# Reshaping a nanobody interface on a DUF4160 domain protein

The target is a DUF4160 domain-containing protein from Senegalimassilia: MGMTPIYFREGGLAFGWFSNESGEPAHVHVFKGKDRSTSAKFWLNEDGPELAHNKARLSDRELRIAYAHINANRYRLMARWLSQFGA

The starting binder is a 116-residue nanobody (VHH): QVQLQESGGGLVQAGGSLRLSCVASGRTLSSLYNVWFRQAPGKERKFVAAIIWGRPIYAESVKGRFTISRDNAKNTVHLQMNSLKPEDTAVYYCHSYDRRTFKSYWGKGTQVTVSS

The two are predicted to dock like this:
């Protein structure tokens, strides 16, 4: 079964990637609840995550929570991105 | 574009050490993400270590035993592997990722075999 690679979950948010992604700058998706069809997308930058889009319609509070978690984990997320899509 | 050549693999007893090297041509390694992966037979390729924004990052299974470093003068990335275990047996691949073009470059791999 092909699954969205989920790296971790916190507070009703899931952080990970779609199973089949095209070449792009390094990023992470934030999924709300169990819905995996849409996401909020953050670019992974040295000085902190940058919101690319919010198609999952996360609230401002949810985006701030997501930002904080992505920022705290940005090195590990970057390493995980490279392991999955650096091929 | 970028060509990568690994060396330093071999057969070693458990508890031993090996030092892998990856020499790059075509681009300076400092302008790319530098990563080591490994792949055991019949398994998917797995992350080992990377230099990310100047910081070494390691898979949990190798933390404290492996050290990644870069020699900019020789355009070479190293993986010092200490306290080797049989489960470290794999083909080790040097990988560079260009964050501007999203292109991946791979070496041909070097075999590491750790016997008990």
């Amino acid at each position: 079964m092909g699954m969205t690679p989920i790296y971790f979950r916190e507070g009703g948010l899931a952080f990970g990637w779609f199973s089949n992604e095209s070449g792009e700058p390094a990023h992470v998706h934030v999924f709300k609840g169990k819905d995996r069809s849409t996401s909020a997308k953050f670019w992974l930058n040295e000085d902190g995550p940058e919101l690319a889009h919010n198609k999952a319609r996360l609230s401002d509070r949810e985006l701030r929570i997501a930002y904080a978690h992505i920022n705290a984990n940005r090195y590990r997320l970057m390493a995980r991105w490279l392991s999955q899509f650096g091929a | 574009q970028v060509q990568l050549q690994e060396s330093g693999g071999g057969l070693v007893q458990a508890g031993g050490s090996l030092r892998l090297s990856c020499v790059a041509s075509g681009r300076t390694l400092s302008s790319l993400y530098n990563v080591w992966f490994r792949q055991a037979p019949g398994k998917e390729r797995k992350f080992v270590a990377a230099i990310i924004w100047g910081r070494p990052i390691y898979a949990e299974s190798v933390k404290g035993r492996f050290t990644i470093s870069r020699d900019n003068a020789k355009n070479t990335v190293h993986l010092q592997m200490n306290s080797l275990k049989p489960e470290d047996t794999a083909v080790y691949y040097c990988h560079s990722y260009d964050r501007r073009t999203f292109k991946s470059y791979w070496g041909k791999g070097t075999q590491v075999t750790v016997s008990s």

The site centers on a target helix that includes R74, Y75, M78, A79, L82 and S83. The nanobody's CDR2 lies along this helix and reaches target L44, N45 and E46, while its CDR1 residue Y33 meets M78 and L82. CDR3 touches the target's G23 to P25 loop and G86, and framework residues cover the helix's far end and A87.

All structures and binding effects here are computed predictions, with no experiment behind them. Numbering is sequential along each chain and follows no antibody scheme. Every swap is in the binder, and each design is built on and compared with the running best, initially the starting nanobody.

## CDR2 on the helix, CDR3 on the loops

The first design combines W53->R with Y97->K and comes out far behind in the prediction. In the starting complex, binder W53 spreads its indole ring across target L44, N45, E46, R74, Y75 and M78, while binder Y97 touches L82 and hydrogen-bonds to the E24 backbone. With both rings replaced by flexible, positive chains, the nanobody has no reliable placement. Lost aromatic surface is a plausible cause, but the two swaps cannot be separated.

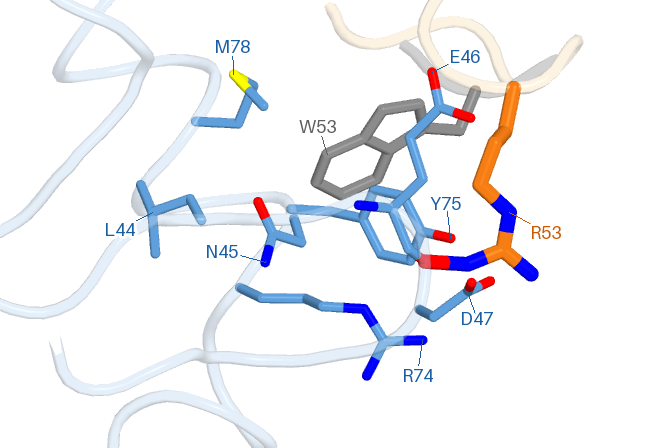
W53->R near target L44 to D47, R74, Y75 and M78, with the old side chain in gray, the new one in orange and target residues in blue. Only one of the repeated predictions is pictured each time, with dashes for its possible hydrogen bonds; some don't hold up in repeat predictions, and the text doesn't count them.

R55->Y with F102->S is disfavored by the calculation. Binder R55 originally leans against target Y75, and F102 covers the target's G23, E24 and P25. One swap adds a ring and the other removes one, and the resulting complex is too uncertain to show which matters.

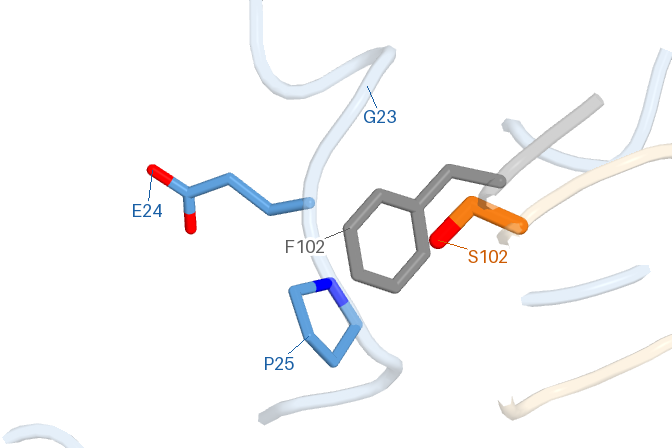
F102->S beside target G23, E24 and P25.

Pairing Y33->I with I57->E is predicted to be advantageous. The smaller binder I33 keeps target M78 but lets go of L82. Binder position 57, which touched only target Y75, now reaches R76 and A79 too, and glutamate's negative charge may suit the nearby arginine. Elsewhere, binder R99 gains a hydrogen bond to target N45, and binder F37 leaves target S83. Neither swap can take sole credit, and both enter the running best.

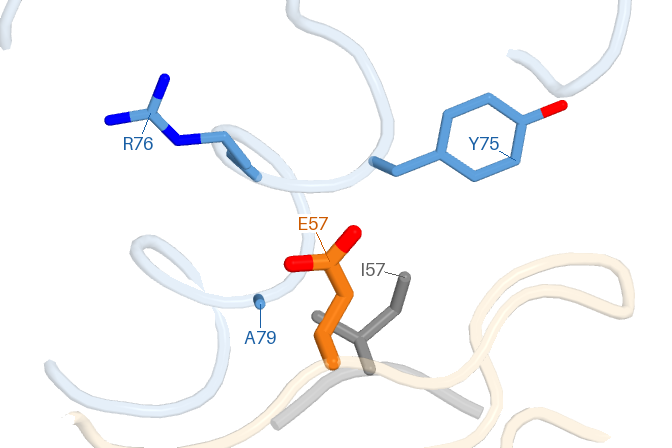
I57->E beside target Y75, R76 and A79.

E57->A together with F102->L gives a predicted loss. Alanine is too short to follow glutamate across target Y75 and R76, and only grazes A79. Binder L102 touches target E24 and P25, whereas F102 in the running best touches just P25. The shrunken helix contact at 57 seems the likelier cost.

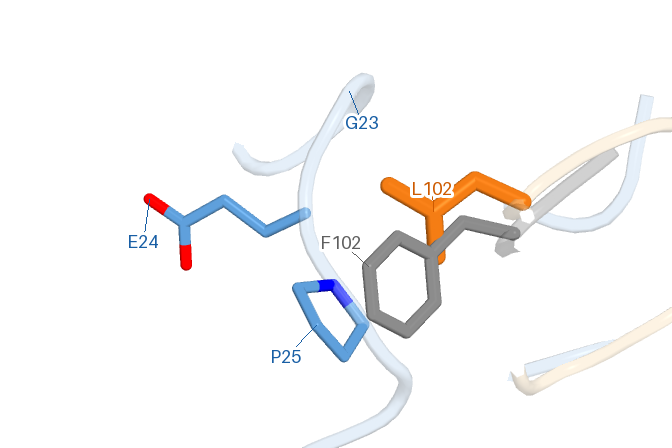
F102->L beside target G23, E24 and P25.

The design with W53->K and R55->F is strongly disfavored by the calculation, and its binding geometry is unresolved. The original residues both touch target Y75, with W53 also bridging to the L44 to E46 segment. A narrow lysine probably cannot replace that broad surface, and a ring at binder position 55 does not rescue the design.

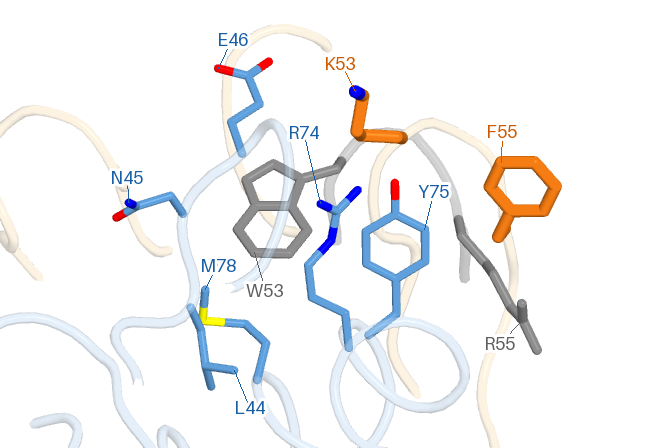
W53->K and R55->F near target L44 to E46, R74, Y75 and M78.

## The binder loops around target M78

R99->S, made alone, comes out ahead in the prediction. Binder R99 hydrogen-bonds to target N45 and the L44 backbone. Serine gives up both bonds and merely brushes target M78, while binder F37 picks up target A87. The contacts do not readily explain the gain, though holding a long, charged side chain in place may cost more than its hydrogen bonds return. S99 joins the running best.

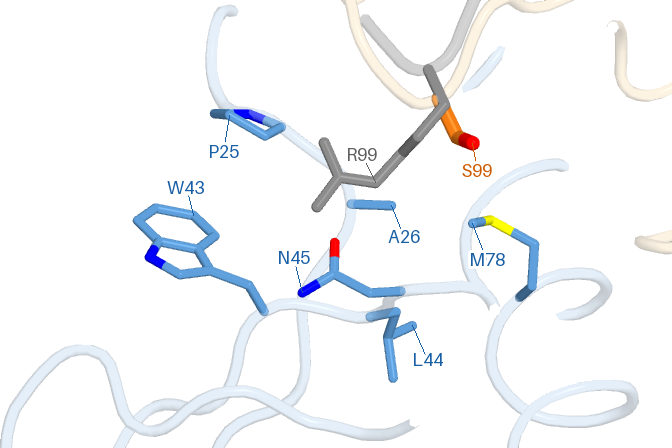
R99->S near target P25, A26, L44, N45 and M78.

Combining I52->F with Y97->M produces a large predicted loss. Binder F52 keeps isoleucine's contacts with target Y75, M78 and A79 and adds L82, while M97 meets target W81 and L82 as the tyrosine does. Binder I33, H95 and F102 also gain contacts, although E57 loses target R76. A bulkier residue at 52 may fit the helix less well, or the ring at 97 may be missed. Either way, more contacts need not mean a better design.

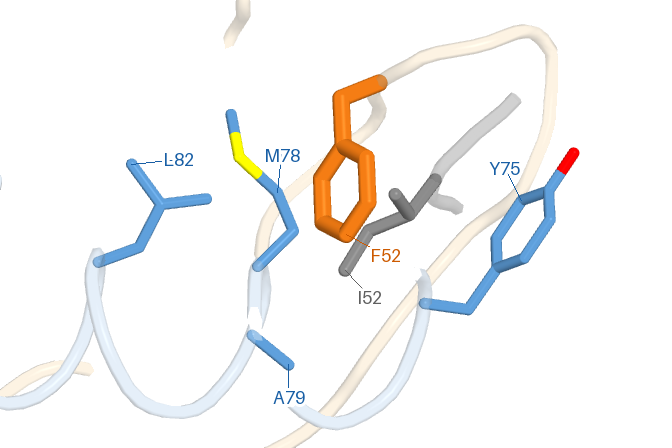
I52->F against target Y75, M78, A79 and L82.

S31->T is predicted to be tolerated, with essentially no change. Neither serine nor threonine at this CDR1 position makes steady contact with the target, so the added methyl group has little to act on. The running best keeps S31.

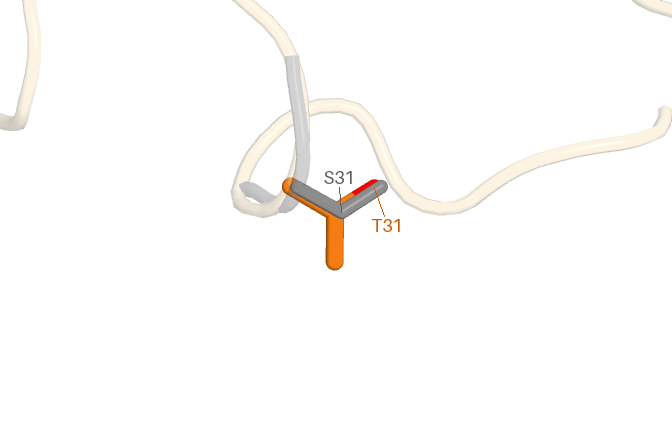
S31->T, with no target residue close enough to be drawn.

E57->R with Y97->V is predicted to be severely damaging and leaves no trustworthy model of the complex. The first swap puts a positive charge where glutamate lay beside target R76. The second removes the ring that reached target W81 and L82. Repulsion and lost packing could each contribute.

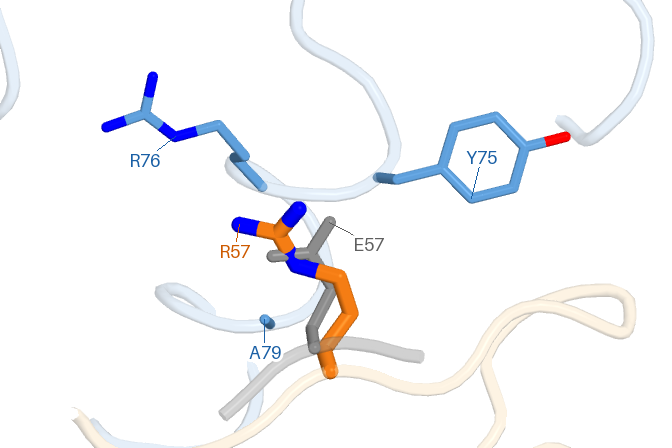
E57->R beside target Y75, R76 and A79.

The pair I52->Y and W53->R falls far behind in the prediction. These neighbors normally share target Y75 and M78, one as a compact hydrophobic group and the other as a flat ring. Enlarging the first and charging the second may spoil that joint fit, although the modelled placement is too doubtful to confirm it.

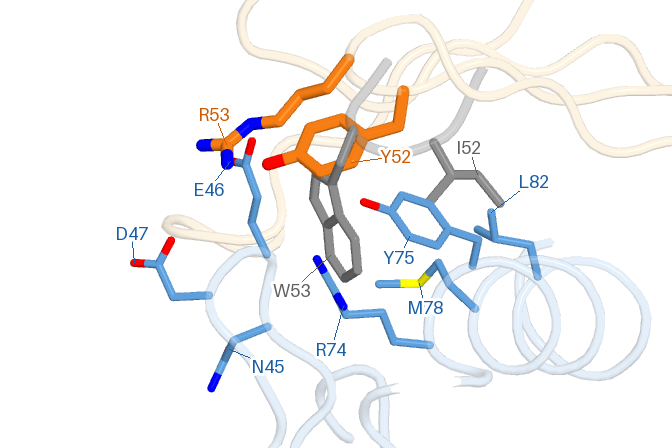
I52->Y and W53->R, laid onto the running best's pose, near target N45, E46, R74, Y75, M78 and L82.

A predicted loss follows I33->L with S99->A. Binder L33 holds target M78 and adds L82, while A99 loses serine's faint contact with M78. Binder F37 shifts from target A87 to S83. These small changes offer no clear explanation, and either isoleucine's branching or serine's hydroxyl could be what is missed.

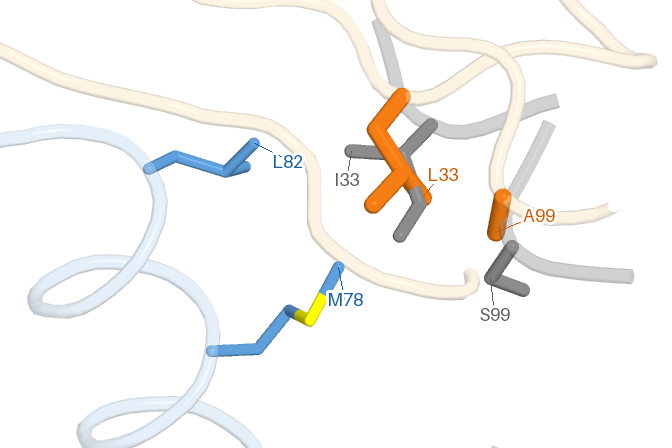
I33->L and S99->A near target M78 and L82.

## Along the helix from target Y75 to G86

V35->L with H95->S comes out level in the prediction. The longer binder L35 turns a marginal contact with target L82 into a full one, and S95 drops histidine's light touch on target G86. Binder I33 also reaches L82, F37 trades target A87 for S83, and E57 loses target A79. Gains and losses may cancel, and neither swap is kept.

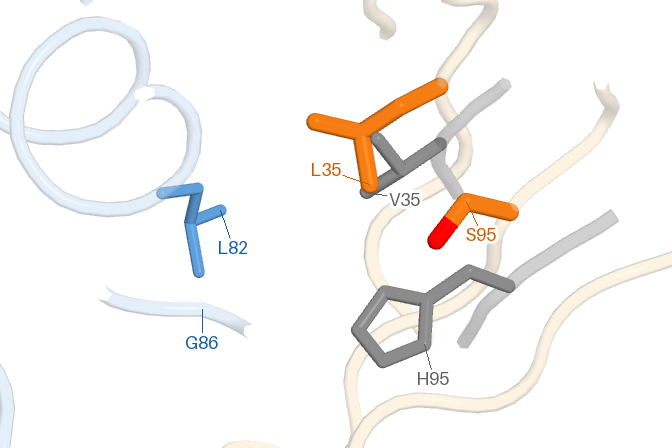
V35->L and H95->S near target L82 and G86.

For W53->Y with R55->M, the predicted loss is large. Binder Y53 still meets target N45, E46, Y75 and M78 but no longer reaches L44 or R74. Binder M55 preserves the contact with target Y75. Further along, binder F37 moves from target A87 to L82 and S83, and E57 loses A79. This suggests that position 53 needs tryptophan's full breadth, although removing the arginine may also count.

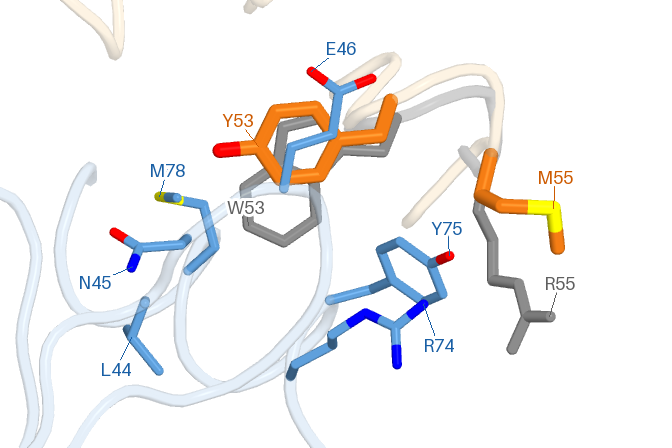
W53->Y and R55->M near target L44 to E46, R74, Y75 and M78.

I52->K with S99->A is heavily disfavored by the calculation, which cannot place the binder with confidence. Lysine brings a charge to the spot where isoleucine rests on target Y75, M78 and A79, and burying a charge against such a nonpolar patch is usually costly. S99->A also appears in an earlier losing design, so it may share the blame.

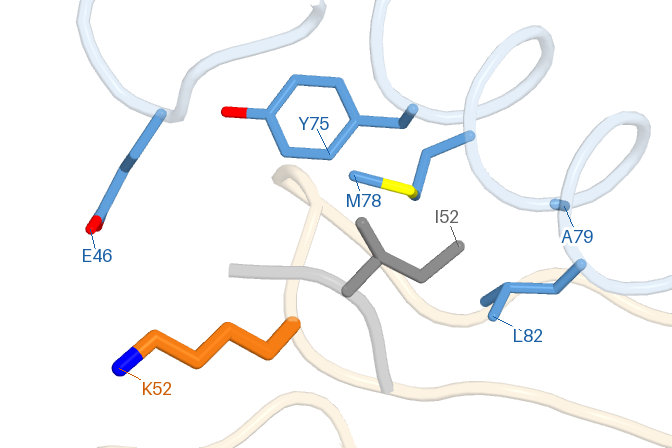
I52->K, laid onto the running best's pose, near target E46, Y75, M78, A79 and L82.

S31->T with E57->M is predicted to be tolerated, with no clear gain or loss. Binder T31 again stays off the target, while M57 covers the same target Y75, R76 and A79 as glutamate. Binder F37 adds target G86, and I52 adds L82. Since S31->T is neutral alone, a negative charge at 57 appears dispensable, and a long, unbranched side chain may matter more. The running best retains E57.

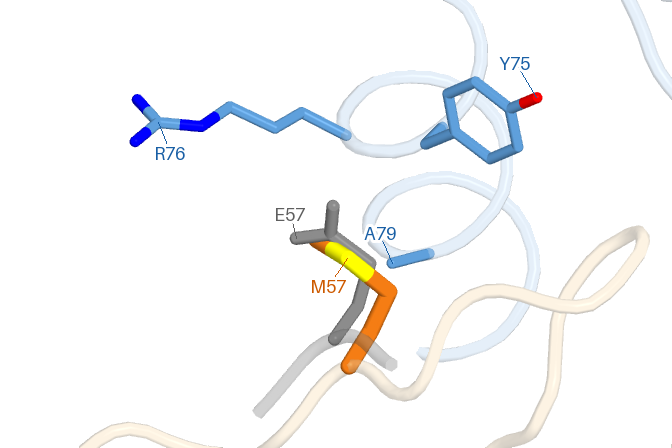
E57->M beside target Y75, R76 and A79.

## The flanks at target P25 and R76

P56->T with F102->D yields a predicted gain. Binder position 56 has no steady target contact before or after, though replacing proline could alter CDR2's flexibility. Binder D102 touches target P25 just as phenylalanine does. Meanwhile, binder Y97 gains a hydrogen bond to the target's A26 backbone, and F37 adds G86. A smaller residue at 102 may let CDR3 settle closer, but the credit belongs to the pair, and both swaps enter the running best.

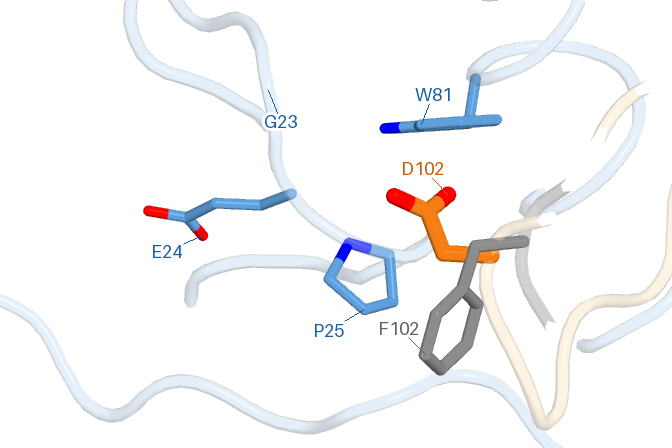
F102->D near target G23, E24, P25 and W81.

R55->I with E57->L comes out behind in the prediction. Both new residues touch target Y75, and L57 keeps R76 but misses A79. The framework also loosens, with binder F37 losing target G86 and A87, and F47 losing S83. These branched side chains may seat the nanobody differently on the helix than the longer ones they replace.

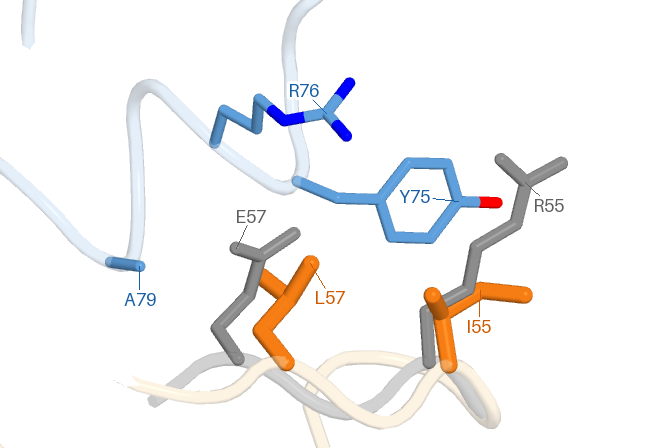
R55->I and E57->L beside target Y75, R76 and A79.

D102->Y on its own is predicted to be damaging. Tyrosine still touches target P25, but binder W53 loses target L44, and Y97 loses the contact with M78 that it has in the running best. The large ring seems to disturb packing elsewhere, and the result supports a contribution from aspartate to the earlier paired gain.

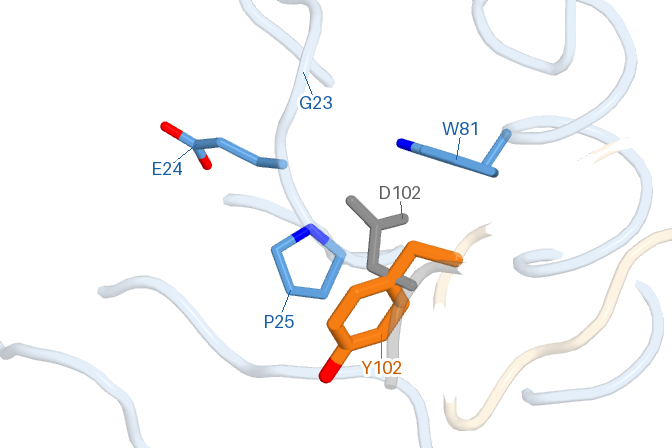
D102->Y near target G23, E24, P25 and W81.

K103->E is predicted to be tolerated, with no appreciable effect. Neither residue makes steady contact with the target, which probably explains why reversing the charge matters so little. The running best keeps K103.

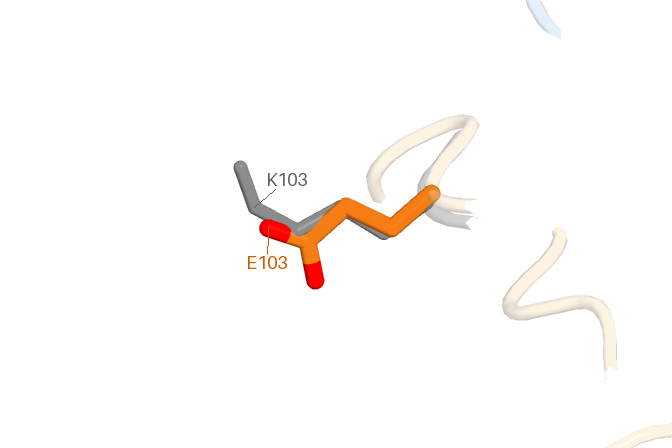
K103->E, with no target residue close enough to be drawn.

## The whole interface

The best design overall carries Y33->I, P56->T, I57->E, R99->S and F102->D. It comes out far ahead of the starting nanobody in the prediction, and its interface is modelled with confidence.

Its sequence is: QVQLQESGGGLVQAGGSLRLSCVASGRTLSSLINVWFRQAPGKERKFVAAIIWGRTEYAESVKGRFTISRDNAKNTVHLQMNSLKPEDTAVYYCHSYDSRTDKSYWGKGTQVTVSS

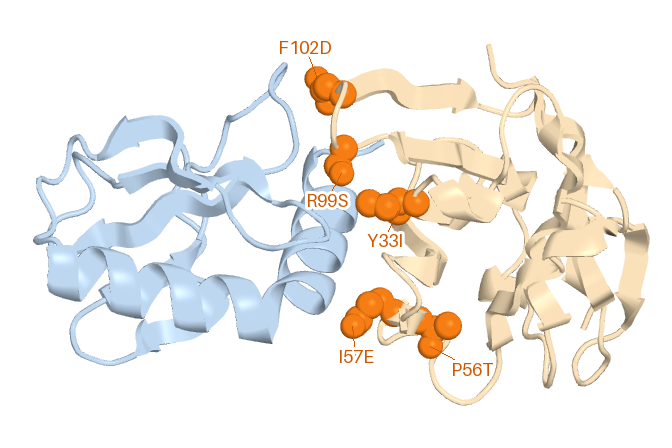
The whole final complex, with the target in pale blue, the binder in pale orange and the side chains that differ from the start as orange spheres.

The predictions favor a hydrophobic and aromatic core against the target helix. Binder I52 supplies a compact side chain for target Y75, M78 and A79, and W53 bridges the helix to L44, N45 and E46. Binder Y97 covers target M78, W81 and L82 while hydrogen-bonding to the A26 backbone. Every design that replaces one of these three falls far behind, though always with a second swap present. Binder I33 adds packing at target M78, and framework residues F37, R45, F47 and W106 cover the target's L82, S83, G86 and A87.

Around that core, the calculation favors keeping binder R55 against target Y75, with a long glutamate or methionine at 57 to span Y75, R76 and A79. It prefers serine to arginine at binder position 99, and aspartate to tyrosine at 102, beside target P25. Binder positions 31 and 103 tolerate the swaps tried. The predictions argue against positive charges in the core or at 57, extra bulk at 52, a smaller ring at 53, and choosing a side chain simply because it adds contacts.